# Tuning a nanobody against an Acidianus DUF7347 protein

The target is a DUF7347 domain-containing protein from Acidianus, possibly just one domain of it.

Target sequence: MYENVMKSLVKENGFKEYSRDLLMDLNRIIKDKTRKNILIYLKNKGKAAYSEILRDMKLSTGKLNYHLKILELLIEKEGEYYKLNEKGNNSLV

Starting nanobody: QVQLVESGGGLVQVGGSLRLSCVVSGSDIAGGIMGWYRQAPGKRREMVADILPLGRTSYAGSVKGRFTISRDNAKKTSYLQMNNVKPEDTGVYYCRLEDEESYWGQGTQVTVSS

Modelled complex:
Amino acid sequence: MYENVMKSLVKENGFKEYSRDLLMDLNRIIKDKTRKNILIYLKNKGKAAYSEILRDMKLSTGKLNYHLKILELLIEKEGEYYKLNEKGNNSLV
Amino acid sequence: QVQLVESGGGLVQVGGSLRLSCVVSGSDIAGGIMGWYRQAPGKRREMVADILPLGRTSYAGSVKGRFTISRDNAKKTSYLQMNNVKPEDTGVYYCRLEDEESYWGQGTQVTVSS
Repeated sequence: MYENVMKSLVKENGFKEYSRDLLMDLNRIIKDKTRKNILIYLKNKGKAAYSEILRDMKLSTGKLNYHLKILELLIEKEGEYYKLNEKGNNSLV
Repeated sequence: QVQLVESGGGLVQVGGSLRLSCVVSGSDIAGGIMGWYRQAPGKRREMVADILPLGRTSYAGSVKGRFTISRDNAKKTSYLQMNNVKPEDTGVYYCRLEDEESYWGQGTQVTVSS
């Protein structure tokens, strides 16, 4: 868990150095089952609209809004679609 | 039961400052999003500011640069520092705790007088 997140960020760290606080924050984000499932969903789909995530993950708007706000470090918005950013893709390894 | 209690509201002069507090009982706040919303008479409740568990903040454009949201997880408290207040800031200010559920306080009145 923690070590896997560290290995992923160290591999990317050939260009940047991540703080211990950032690594602890990423770990807390990905430990939640719903957030992990959203990240996996986005990785498998490439990108998805809000309504697709709501429907396919069977979430209420309140729950999805909450989790997407927490995931802001690991996702980005391209037009109306959500997708993993570089950190998000690396967090699933 | 999760309960949120706002305090610190009152009368403040234009250009003045006021600090609102929101104390949460019945839950810790570490994993939740804390927010402040306001409602003026005859208007919809609007987001003023929020702060994520990791400390990232967002503000309504009308308050950016004047208001500051903060949190103290150990005290289960969120704060809204209101500086350089304007008449448009008058309203009832509500605290919100959001995790998979959403919890609201009772509101505290802020009245900006000239």

Residues are numbered sequentially along each chain, without an antibody numbering scheme. All structures and outcomes here are computed predictions, not measurements.

The nanobody meets the target with all three CDR loops. In CDR1, the G31 backbone hydrogen-bonds to target Y66, and I33 lies against target Y66, K69 and I70. In CDR2, D50 forms a salt bridge with target K69, L52 and R56 meet target E72, P53 rests on target I70, and L54 touches target D25 and I29. In CDR3, E98 also pairs with target K69, D99 leans on target Y66, and E100 hydrogen-bonds to target H67.

Each trial mutates the parent, meaning the best design so far, and is compared with it. Residues belong to the nanobody unless marked as the target's.

## Trial 1

What does L52A+L54K do in CDR2?

Prediction: Predicted affinity is lower, and the parent stays. L52 rests against target E72, and L54 against target D25 and I29. The variant cannot be placed reliably, so its contacts are unknown. Shrinking one leucine and charging the other plausibly costs nonpolar contact.

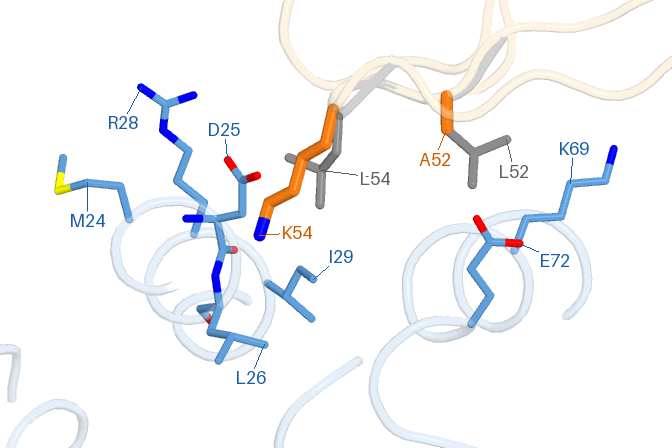
L52A+L54K laid onto the parent's pose near target D25, I29 and E72, with old side chains gray, new ones orange and target residues blue. Throughout, dashed lines are the polar contacts of just the one model drawn; some don't hold up in repeat predictions, and the text doesn't count them.

## Trial 2

How does D50E+E98W, spanning CDR2 and CDR3, compare?

Prediction: Predicted affinity is essentially unchanged, so the parent is kept. The longer E50 preserves the salt bridge to target K69. W98 gives up its own bridge to that lysine but still touches target Y66, to which D99 now hydrogen-bonds. Gains and losses may cancel.

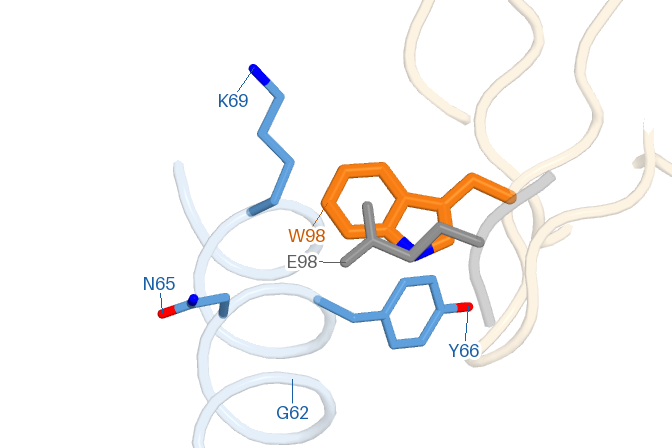
E98W beside target N65, Y66 and K69.

## Trial 3

What follows from G32A+E100Q, in CDR1 and CDR3?

Prediction: The pair is predicted to diminish binding and is dropped. In the parent, G32 only grazes target Y66, while E100 lies along target K63, Y66 and H67. No dependable pose emerges for the variant. The added methyl or the lost charge could be responsible.

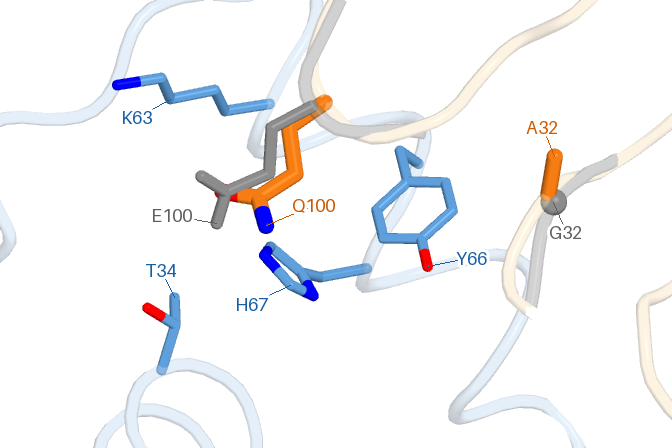
G32A+E100Q near target K63, Y66 and H67.

## Trial 4

What is the effect of G31D in CDR1?

Prediction: It is predicted to boost binding greatly and becomes the parent. Aspartate keeps glycine's backbone hydrogen bond to target Y66 and adds a salt bridge to target R28. The A30 backbone also gains a hydrogen bond to that arginine. A short acidic side chain seems well matched to this basic spot.

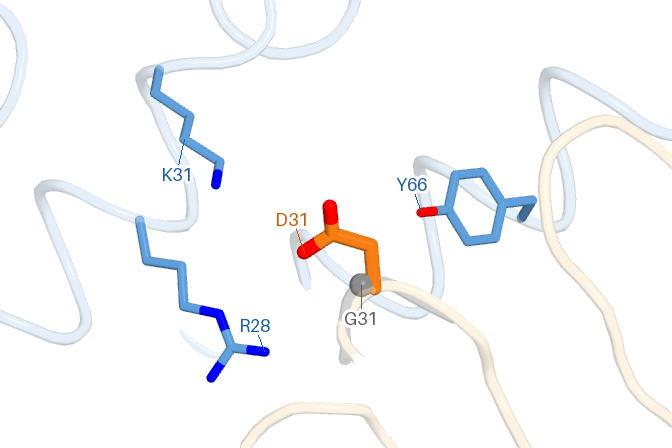
G31D with target R28, K31 and Y66.

## Trial 5

How does L54P fare in CDR2?

Prediction: Predicted affinity is far lower, and L54 stays. Leucine now touches target D25, R28 and I29, whereas proline misses R28. The pose shifts, loosening R56 against target E72 and E100 against target H67. Proline's short, rigid ring probably cannot fill leucine's place.

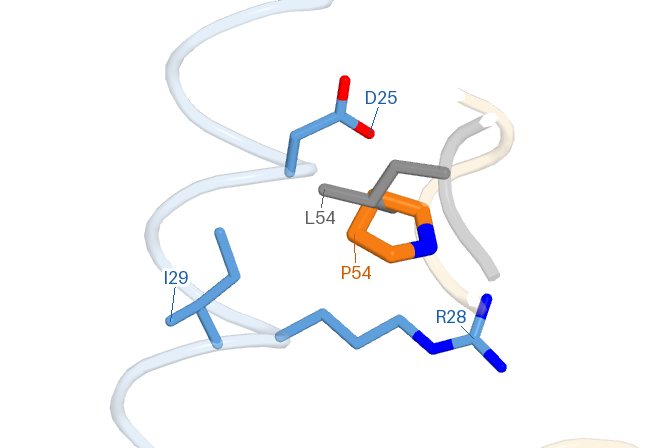
L54P beside target D25, R28 and I29.

## Trial 6

What changes with R56H in CDR2?

Prediction: This mutation is predicted to destabilize the complex and is not kept. Arginine lies against target E72 and forms a salt bridge with it, while histidine hardly reaches it. Being shorter and mostly uncharged, histidine likely lacks what this glutamate needs.

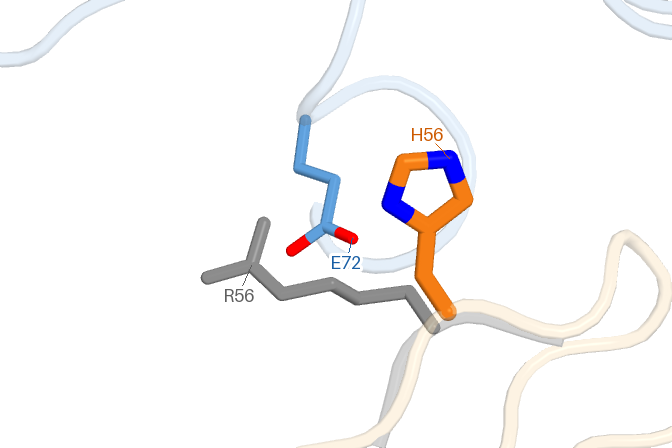
R56H beside target E72.

## Trial 7

Where does D31F, in CDR1, leave the design?

Prediction: Predicted affinity is much lower, so D31 remains. Phenylalanine touches target D25 and R28 and keeps the backbone bond to target Y66. However, the salt bridge to target R28 disappears, along with A30's hydrogen bond to it. Aromatic contact appears a poor substitute for charge pairing here.

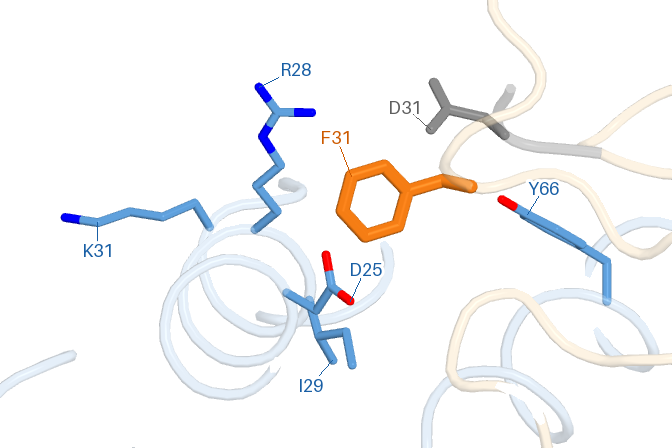
D31F among target D25, R28 and Y66.

## Trial 8

What does R56N+E100Y do across CDR2 and CDR3?

Prediction: It is predicted to diminish binding sharply, leaving the parent in place. The mutations remove the arginine paired with target E72 and the glutamate bonded to target H67. The variant's placement is too uncertain to show what replaces those contacts or which loss matters more.

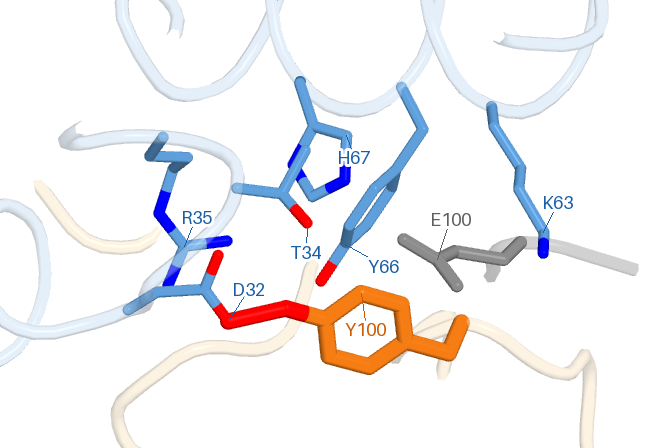
E100Y near target K63, Y66 and H67.

## Trial 9

How does L54Q compare in CDR2?

Prediction: The mutation is predicted to destabilize the complex severely and is discarded. Glutamine keeps contact with target D25 and hydrogen-bonds to the backbone of target I70, but loses leucine's contact with target R28 and I29. The polar bond apparently cannot repay the lost nonpolar fit.

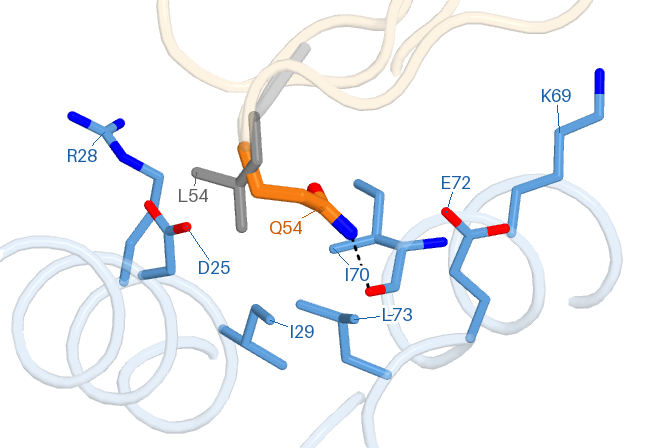
L54Q among target D25, R28, I29 and I70.

## Trial 10

What comes of L52R+E100T, in CDR2 and CDR3?

Prediction: Predicted affinity is lower, and neither mutation is kept. R52 turns leucine's simple contact with target E72 into a salt bridge. The shorter T100 retains target Y66 but loses target K63 and H67. That loss may outweigh the new bridge, though the two mutations are not separated.

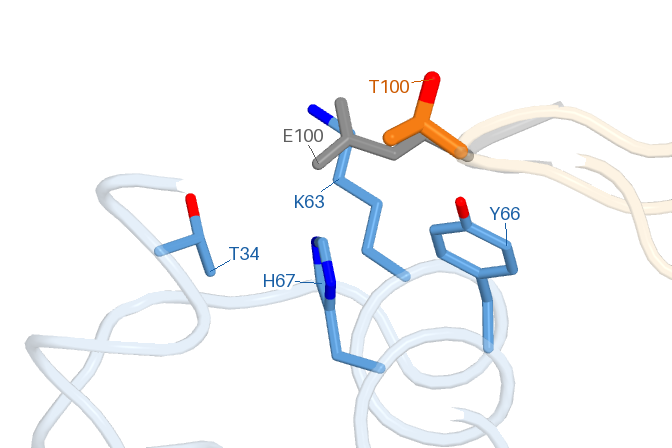
E100T near target K63, Y66 and H67.

## Trial 11

How does D31Y+L52Y fare in CDR1 and CDR2?

Prediction: The combination is predicted to diminish binding greatly, so the parent stands. Tyrosines replace the aspartate paired with target R28 and the leucine beside target E72, and no trustworthy pose results. Losing the acid could suffice, as D31F suggests, leaving the effect of L52Y unknown.

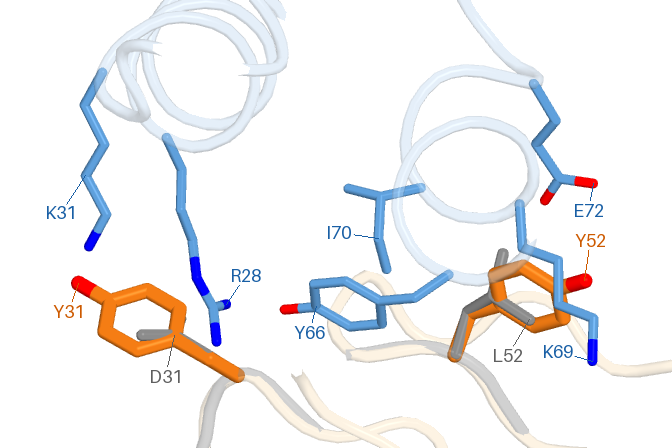
D31Y+L52Y laid onto the parent's pose near target R28, Y66 and E72.

## Trial 12

What is the effect of D31P+P53V on these two loops?

Prediction: Predicted affinity is far lower, and the pair is dropped. Proline at 31 has no charge to offer target R28, and valine replaces the proline resting on target I70. Both could reshape their loops, but the variant's pose is too doubtful to tell.

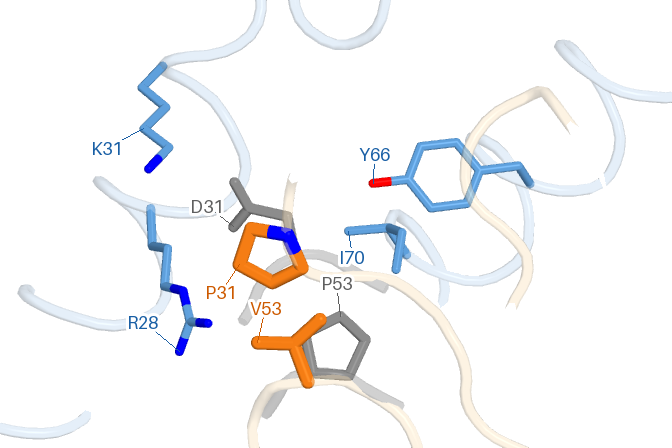
D31P+P53V laid onto the parent's pose near target R28, Y66 and I70.

## Trial 13

What happens with L54H+E98W, in CDR2 and CDR3?

Prediction: It is predicted to destabilize the complex, and the parent stays. H54 keeps target D25 and I29 but loses target R28, as does the A30 backbone. W98 trades the salt bridge with target K69 for contact with target N65 and Y66. Since E98W was tolerated in trial 2, albeit in another background, histidine is the likelier cause.

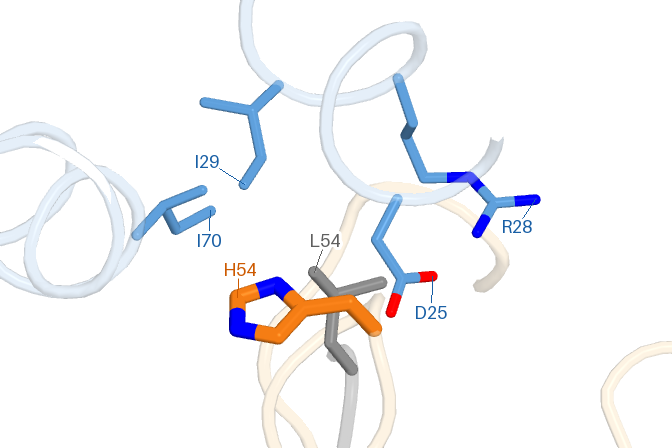
L54H beside target D25, R28 and I29.

## Trial 14

How does L52H+D99G compare, across CDR2 and CDR3?

Prediction: Predicted affinity is higher, making this the parent. Position 52 moves its contact from target E72 to target K69, against which E98 now also settles. G99 only brushes target G62 and Y66, where aspartate leaned on Y66. A closer fit around the lysine may help, but neither mutation can be credited alone.

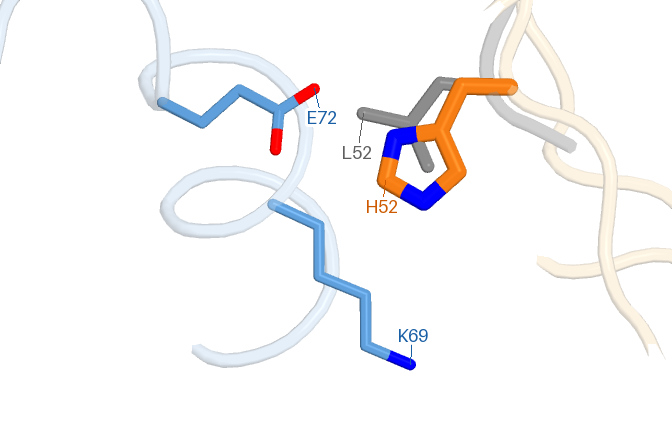
L52H beside target K69 and E72.

## Trial 15

What does D31G+I33R do in CDR1?

Prediction: The pair is predicted to diminish binding markedly and is not carried forward. It removes the salt bridge to target R28, undoing trial 4, and puts a positive charge where isoleucine meets target K69 and I70. With no reliable pose, repulsion from that lysine is only a possibility.

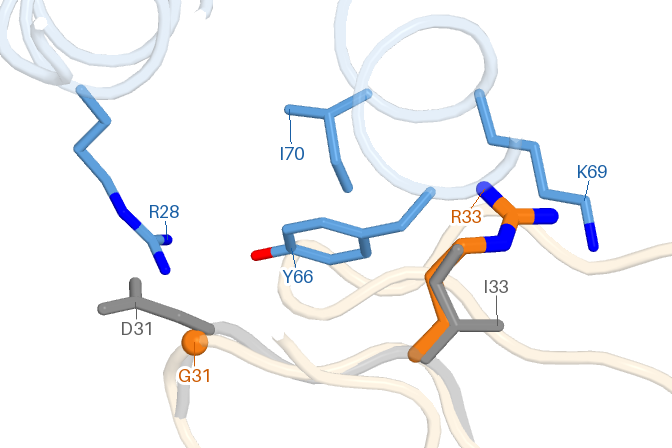
D31G+I33R laid onto the parent's pose near target R28, K69 and I70.

## Trial 16

What about D31Q+I33R at the same positions?

Prediction: Predicted affinity is much lower, so the parent holds. The pose shifts, and Q31 hydrogen-bonds to target R35 in place of aspartate's bridge to target R28. R33 leaves target I70 and pairs with target E72, while R56 loses its own bridge there. The new polar contacts seem to come at the expense of better ones.

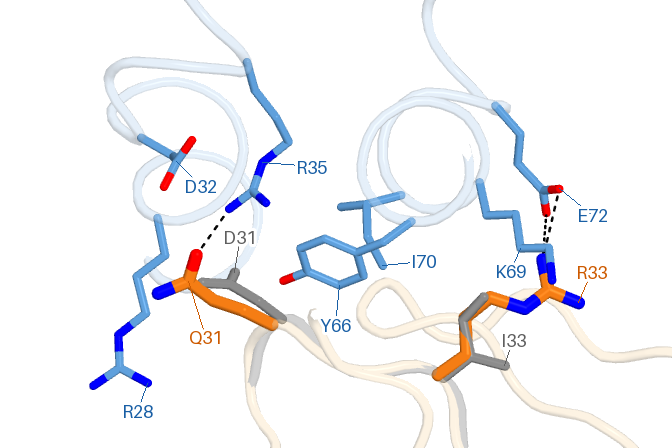
D31Q+I33R near target R28, R35, K69 and E72, with the parent laid onto the new pose.

## Trial 17

How does R56H+E100K fare in CDR2 and CDR3?

Prediction: It is predicted to destabilize the complex strongly and is set aside. R56H was already unfavorable alone. E100 pairs with target K63 and bonds to target H67 in this parent, so a lysine could turn attraction into repulsion. The variant yields no credible pose to confirm this.

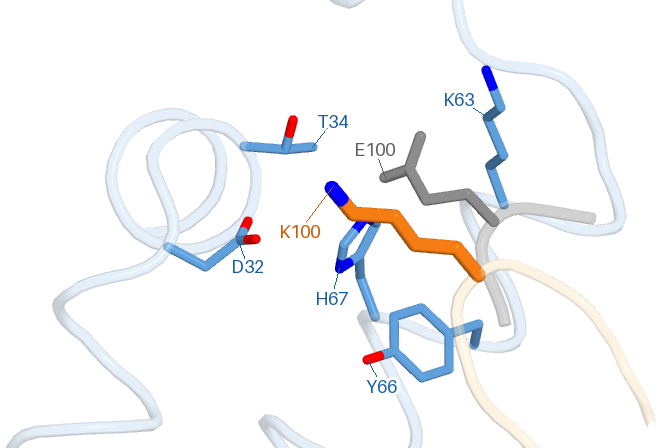
E100K near target D32, K63 and H67.

## Trial 18

What follows from G55K+G99M, in CDR2 and CDR3?

Prediction: These mutations are predicted to boost binding, and both are kept. G55 has no steady contact, whereas K55 forms a salt bridge with target D25. M99 lies against target Y66, which glycine only skims. D31 also gains a bridge to target R35, and H52 a hydrogen bond to the backbone of target I70. Both new side chains plausibly contribute, in unknown shares.

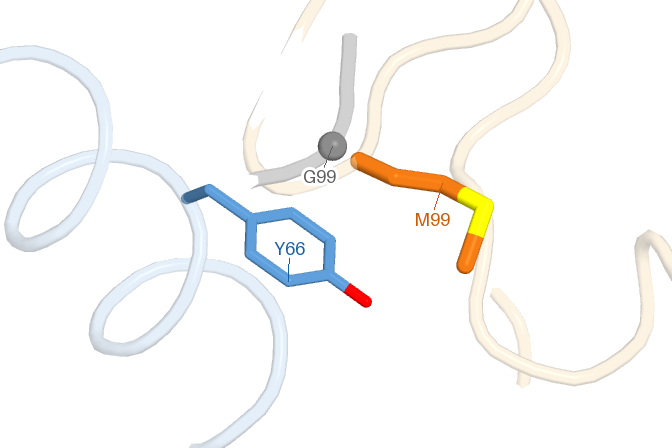
G99M beside target Y66.

## The final design

The best design is the trial 18 variant, which differs from the start by G31D+L52H+G55K+D99M. Its predicted affinity is far higher than the starting nanobody's, and its interface is modelled with confidence.

Final sequence: QVQLVESGGGLVQVGGSLRLSCVVSGSDIADGIMGWYRQAPGKRREMVADIHPLKRTSYAGSVKGRFTISRDNAKKTSYLQMNNVKPEDTGVYYCRLEMEESYWGQGTQVTVSS

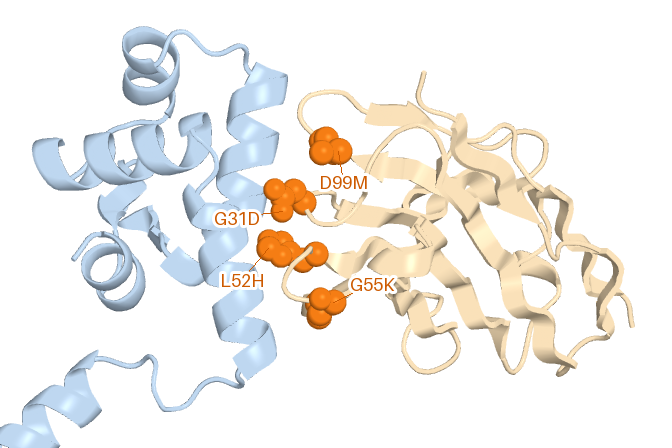
The final complex, with the target pale blue, the nanobody pale orange and side chains that differ from the start as orange spheres.

## What this target wants

On this helical site, the predictions favor nonpolar contacts flanked by matched charges. The clearest preferences, each supported by single mutations, are aspartate at 31 for target R28 and R35, leucine at 54 against target L22, D25, L26, I29 and L73, and arginine at 56 for target E72.

Paired mutations give less certain support to histidine at 52 by the backbone of target K69 and I70, lysine at 55 for target D25, and methionine at 99 on target Y66. They also suggest keeping nonpolar I33 and P53 against target I70, and glutamate at 100 beside target K63 and H67. E98 pairs with target K69 but appears more replaceable.

The predictions disfavor removing the acid at 31, putting proline or polar residues at 54, and shortening or neutralizing R56. They also caution against chasing new contacts at the cost of these anchors, since several variants gain a hydrogen bond or salt bridge yet have lower predicted affinity.